The target was a bacterial phosphoribosylglycinamide formyltransferase, an enzyme of purine biosynthesis.

Target sequence: MADLKKLAIFISGRGSNMQSIVNACQSGKIPAEVAIIISNRADAAGLEFAKNKNIPTAVINHKDFPSRATFEDALQQALAPYNVDLICLAGFMRVLTDHFITKWPEKILNIHPSLLPKFKGLHPQRQALEAGESESGCSVHYVVPELDSGPVILQKTVPIEADDTEESLSARILEQEHTAYPEAIRKILS

The starting design, a 65-residue minibinder: MTNEEIIEKLKEKDITVIDYKNDDDGDDDLFVYRSPKGKLVIDILKDDISTESYTGTDDEVLSKI

The site spanned loops and helices of the target, mixing basic residues such as R41, R68, R94 and K120, acidic ones such as E130, and the nonpolar M93, V95, L122 and L147. Every structure and binding outcome here came from computation rather than measurement. Each mutant was built from and compared with the best design so far, called the reference. The first reference was the starting design, which could not be placed reliably on the target.

## Mutant 1: K21Y

Relative to the reference, K21Y made a roughly equivalent predicted binder. The replacement traded a flexible, positive side chain in a binder loop for an aromatic ring. Neither version had a dependable pose from which to read contacts, and the reference was unchanged.

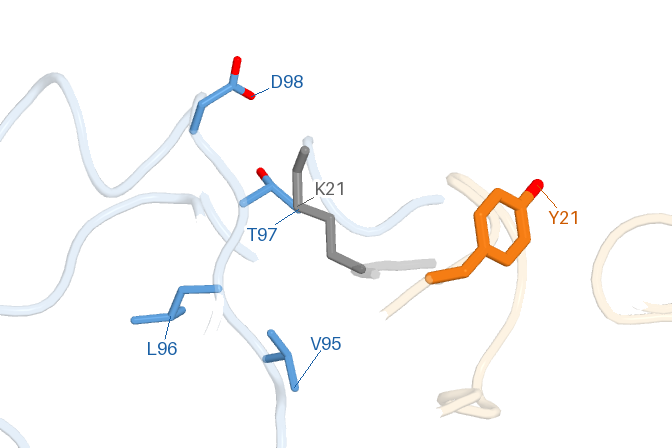
K21Y near target V95, L96 and T97, with the old side chain gray, the new one orange and target residues blue. These views use one predicted model apiece and draw its polar contacts as dashes; only those that persist from model to model count as bonds in the text.

## Mutant 2: P36N and D47Q

Following P36N and D47Q, the binder was expected to bind about as tightly as the reference. Its loops lost a rigid proline and a negative charge in exchange for neutral amides. Its position on the target remained uncertain, and neither replacement was kept.

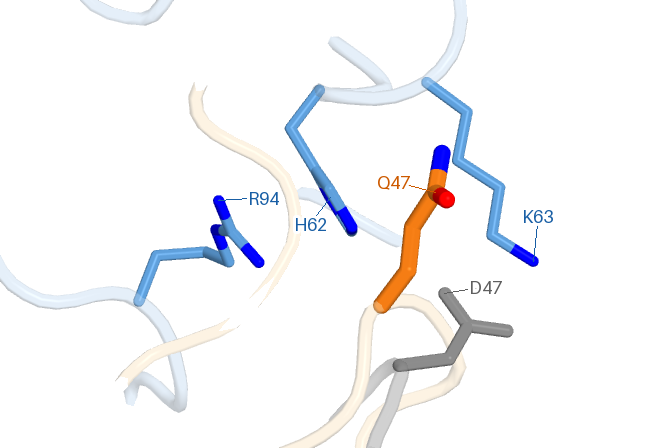
D47Q with target H62, K63 and R94.

## Mutant 3: P36H

The takeaway for P36H was that predicted binding deteriorated. Histidine allows a loop more backbone freedom than proline does, but with no trustworthy pose before or after, the cause could not be traced. The binder retained P36.

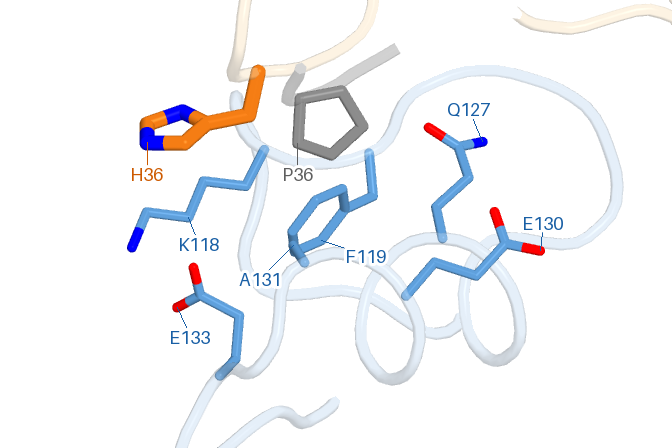
P36H with target F119, Q127, E130 and A131.

## Mutant 4: D24V and K37D

Compared with the reference, D24V and K37D made a poorer predicted binder. One binder loop exchanged an acid for a nonpolar branch, while another had a charge reversed. There were no reliable contacts to explain the decline, and both replacements were dropped.

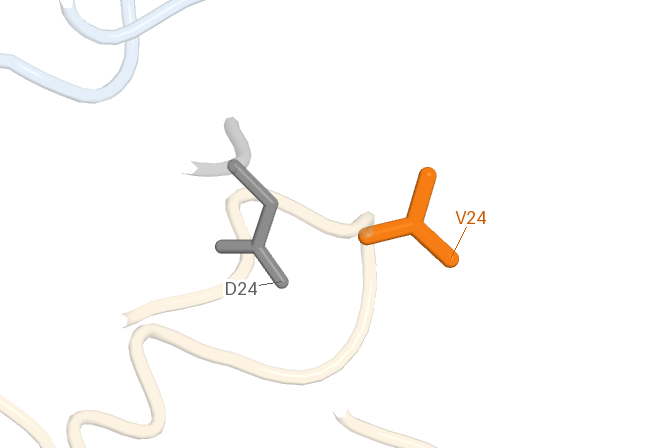
D24V, with the old binder laid onto the new pose and no target residue close enough to draw.

## Mutant 5: K21R

After K21R, the binder was predicted to bind less tightly. Arginine preserved the loop's positive charge while spreading it over a broader group. The pose was still unresolved, leaving the cost of this conservative replacement unexplained, and K21 stayed.

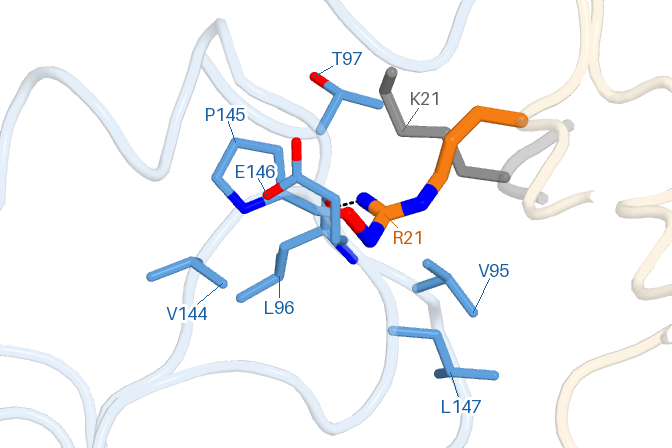
K21R with target V95, T97, E146 and L147.

## Mutant 6: D47G and I49D

For D47G with I49D, predicted binding improved. A credible pose emerged where there had been none. Binder G47, in a loop, made a backbone hydrogen bond to target H62, while binder D49, on the fourth strand, formed salt bridges with target R41 and R94 and rested against M93.

A carboxylate suits neighboring arginines, and glycine may have let the loop bend favorably, although this mutant could not separate their contributions. It became the reference.

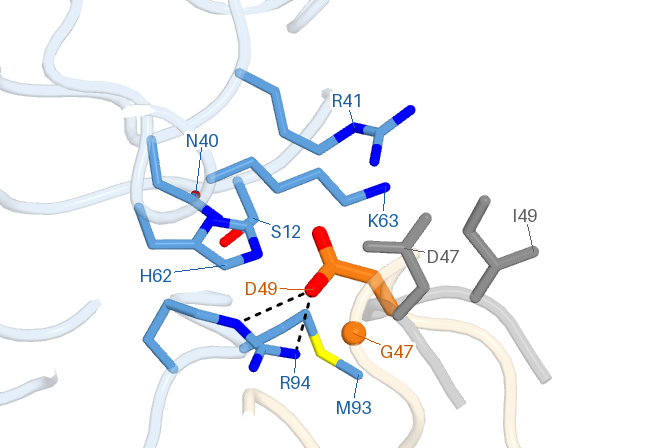
I49D and D47G with target R41, H62, M93 and R94.

## Mutant 7: F31L

Against the new reference, F31L gave a poorer binder in the prediction. On the binder's second strand, F31 had lain against target L122 and L147, whereas leucine reached only L147. Binder L45 and T51 picked up contact with target L122, apparently without making up the difference. The broad ring probably covered this nonpolar patch better, and it was retained.

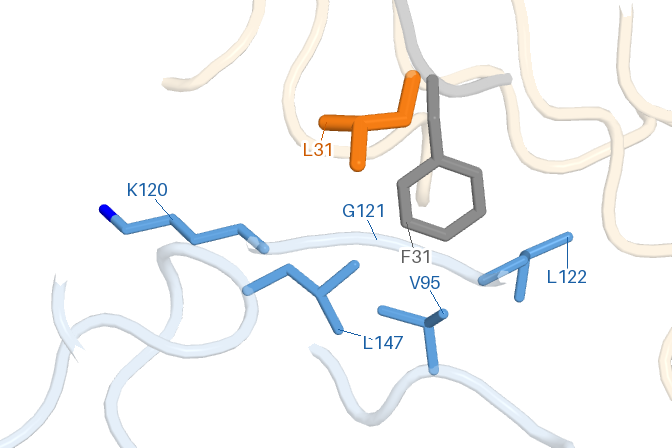
F31L with target V95, L122 and L147.

## Mutant 8: D28W

Following D28W, the binder was expected to bind far less tightly. D28, on its second strand, had made a backbone hydrogen bond to target R68. With tryptophan, the whole pose became uncertain. Added bulk or the loss of an acid near arginine may have been responsible, and the mutant was discarded.

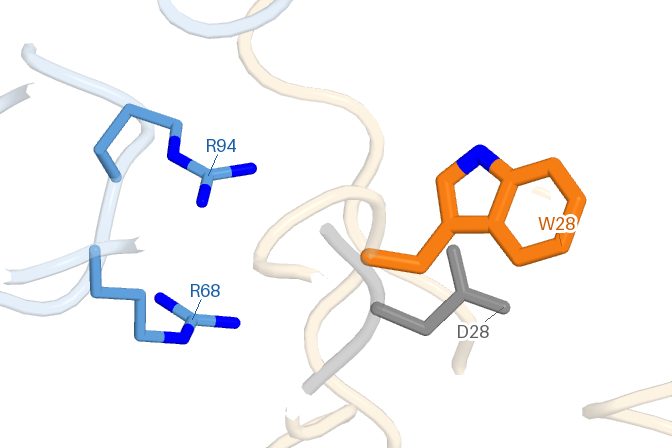
D28W with target R68 and R94.

## Mutant 9: I42L and D49I

The result for I42L with D49I was a decline in computed binding. Binder position 42, on the third strand, had no lasting target contact in either form. I49 leaned on target R41 but gave up the aspartate's salt bridges and its contact with M93. Binder K46, G47 and D48 also lost backbone hydrogen bonds to the target, although D48 now paired with R41 and touched H62.

These changes suggested that D49 anchored the neighboring stretch of the binder. Neither replacement was carried forward from this mutant.

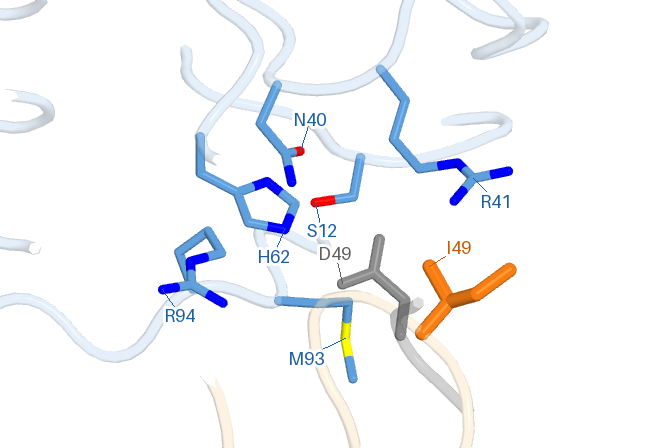
D49I with target N40, R41, M93 and R94.

## Mutant 10: D25W and D27H

Relative to the reference, D25W and D27H produced a comparable predicted binder. In this binder loop, D25 had only grazed target P66, while W25 spread across P66, S67 and R68. Binder D27 had touched target H62 and made a backbone hydrogen bond to R94, but H27 merely brushed R68 and R94. Binder Y20 and N22 lost contacts too. Gains and losses may have cancelled, and the reference stood.

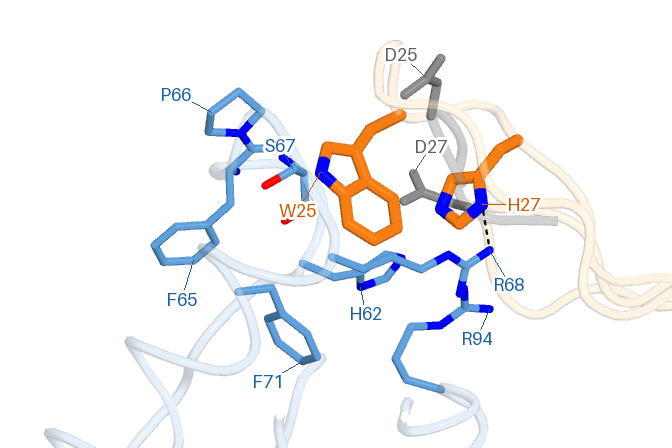
D25W and D27H with target H62, P66, S67, R68 and R94.

## Mutant 11: D19Q

With D19Q, the binder was predicted to bind far more tightly. D19, on its first strand, had made no consistent contact, whereas glutamine settled against target R68. Nearby, binder D14 gained a salt bridge with target K120, and binder I15 met K120 and L147, while binder Y20, N22 and D27 lost some packing.

Removing an acid near arginine might seem unhelpful, but this acid had formed no steady salt bridge. A neutral side chain may have let the strand sit better. This mutant became the reference.

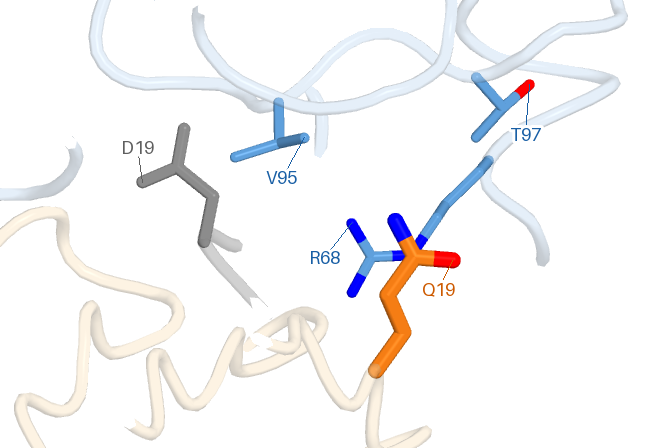
D19Q with target R68, V95 and T97, the old binder laid onto the new pose.

## Mutant 12: K21F and T51I

The takeaway for K21F with T51I was that predicted binding deteriorated sharply. Binder K21 had donated a hydrogen bond to the backbone of target P66, and binder T51, on the fourth strand, had skimmed L122. The mutant had no reliable pose. Phenylalanine cannot supply that bond, though either replacement could have done the damage, and both were rejected.

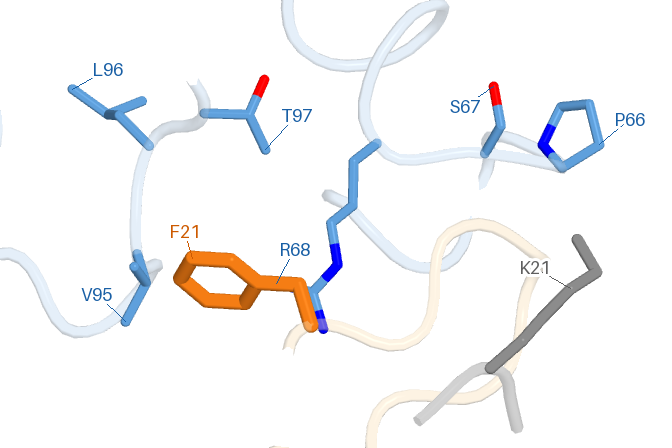
K21F with target P66, S67 and R68, the mutant laid onto the earlier design's pose.

## Mutant 13: D14G and G47D

Compared with the reference, D14G and G47D made a much poorer predicted binder. Glycine at binder loop position 14 lost the salt bridge to target K120, and binder I15 and V17 came away from target L147. Binder D47 kept the backbone bond to target H62 and even added a salt bridge with K63.

A new ion pair thus did not guarantee progress. The losses around position 14, or strain from replacing G47, may have outweighed it. The reference was unchanged.

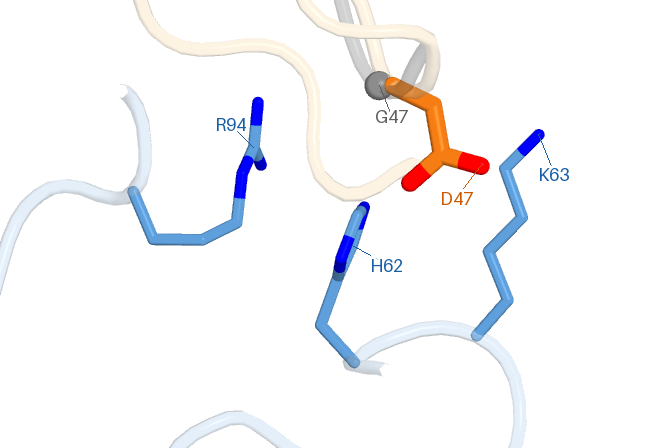
G47D with target H62, K63 and R94.

## Mutant 14: D14P and F31L

Following D14P and F31L, the binder was expected to bind about as tightly as the reference. P14 still touched target K120 without the salt bridge, and L31 met target G121 and L147 but lost V95 and L122. Elsewhere, binder K13 paired with target E146 and binder Q19 bonded to the backbone of V95, while binder K21, D43 and K46 lost contacts.

F31L alone had been unfavorable in an earlier reference, so its cost probably depended on the surrounding sequence. The pair was not adopted.

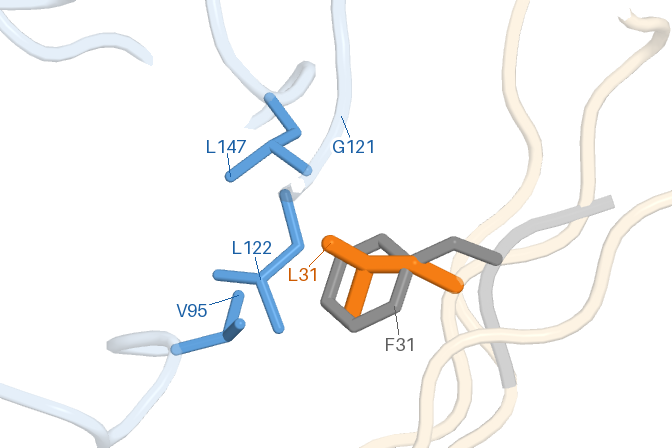
F31L with target V95, G121, L122 and L147.

## Mutant 15: T16I and I42L

For T16I with I42L, modelled binding improved. Neither position, on the binder's first and third strands, steadily touched the target before or after. The gains lay elsewhere: binder D25 formed a salt bridge with target K63, and binder S53 a hydrogen bond to target R126.

The replacements may have adjusted packing within the binder, but the contacts offered no direct explanation. Both entered the reference.

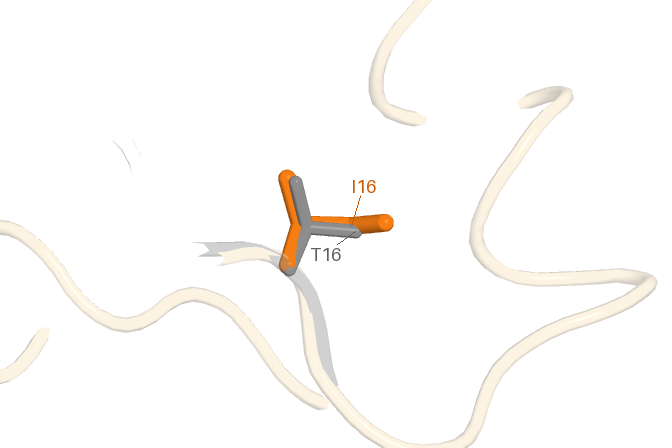
T16I, with no target residue near enough to draw.

## Mutant 16: I44Q and D49H

Relative to that reference, I44Q and D49H made a weaker predicted binder. Binder position 44, on the third strand, only grazed target L122 in either form. H49 preserved the hydrogen bond to target N40 and lay against R41 and M93, but the salt bridges to R41 and R94 vanished. Binder D25 and K46 also lost polar contacts.

Histidine is mostly neutral, so this again pointed to a need for negative charge at position 49. Neither replacement was kept.

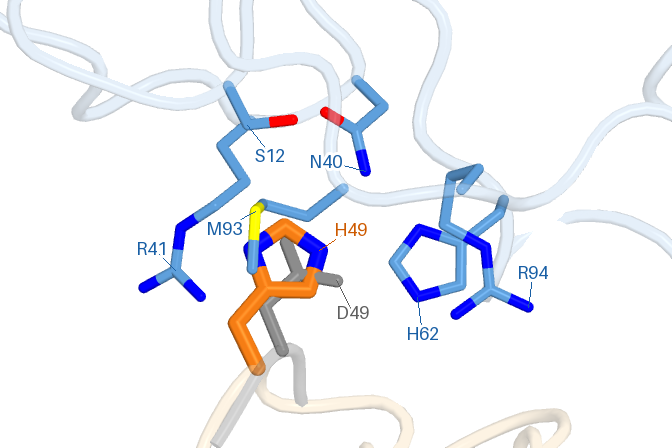
D49H with target N40, R41, M93 and R94.

## Mutant 17: F31H

After F31H, the binder was predicted to bind far less tightly. Histidine still touched target L122 and L147 but lost the phenylalanine's contact with V95. A smaller, polar ring was probably a poor match for this greasy patch, where its nitrogens would give up water for little return. The binder kept F31.

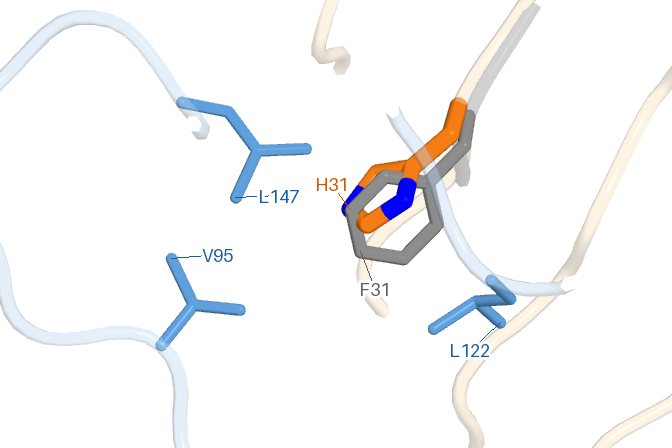
F31H with target V95, L122 and L147.

## Mutant 18: Q19I and I44V

The takeaway for Q19I with I44V was that predicted binding held steady. I19 lay against target R68 as glutamine had, while V44 lost the faint contact with L122. Binder V17, D29 and L45 gained contacts around target R94 and V95, as binder D27 and D28 lost bonds to R68 and D49 left M93. Position 19 therefore seemed not to require an amide. The reference stayed in place.

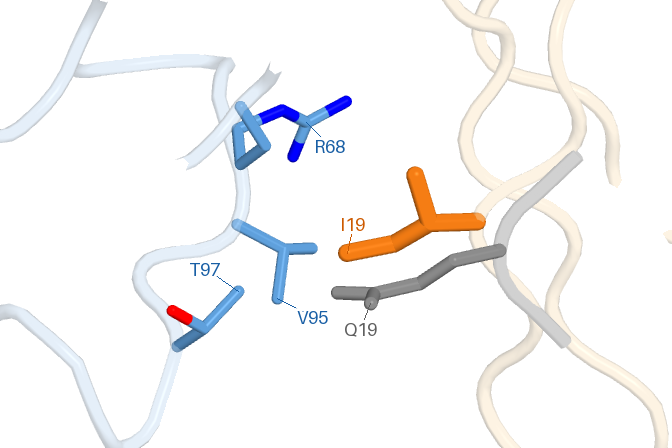
Q19I with target R68, V95 and T97.

## What the predictions favored

The best design was mutant 15, carrying T16I, D19Q, I42L, D47G and I49D. It had a confidently modelled interface and was predicted to bind far better than the start.

Final sequence: MTNEEIIEKLKEKDIIVIQYKNDDDGDDDLFVYRSPKGKLVLDILKGDDSTESYTGTDDEVLSKI

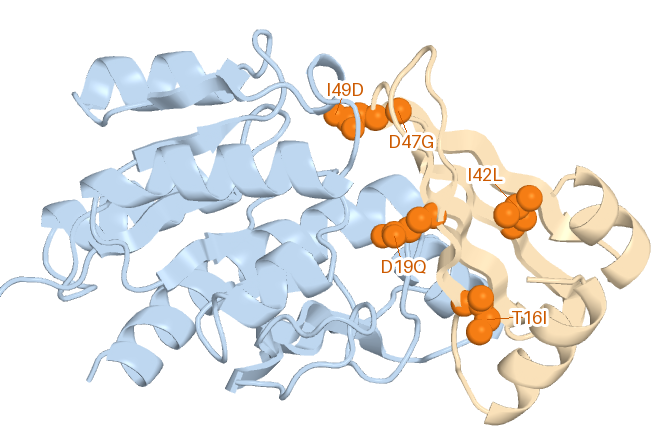
The final complex, with the target pale blue, the binder pale orange and side chains that differ from the start shown as orange spheres.

The predictions favored a nonpolar center flanked by well-placed acids. Binder F31 covered target V95, L122 and L147, with binder I15 and V17 also on L147 and binder L45 on M93. Among the binder's acids, D49 paired with target R41 and R94, D27 and D29 with R68, D25 with K63, and D14 with K120.

They also favored a neutral side chain at binder position 19 that could lie against target R68. Glycine at 47 and the nonpolar pair I16 and L42 belonged to the best design, though none was tested alone.

The clearest things to avoid in the binder were a polar ring at 31 and a bulky aromatic at 28, while leucine at 31 was at best tolerated. Paired replacements also argued, less directly, against removing the charge at 49 or stripping away the contacts made at 14 and 21.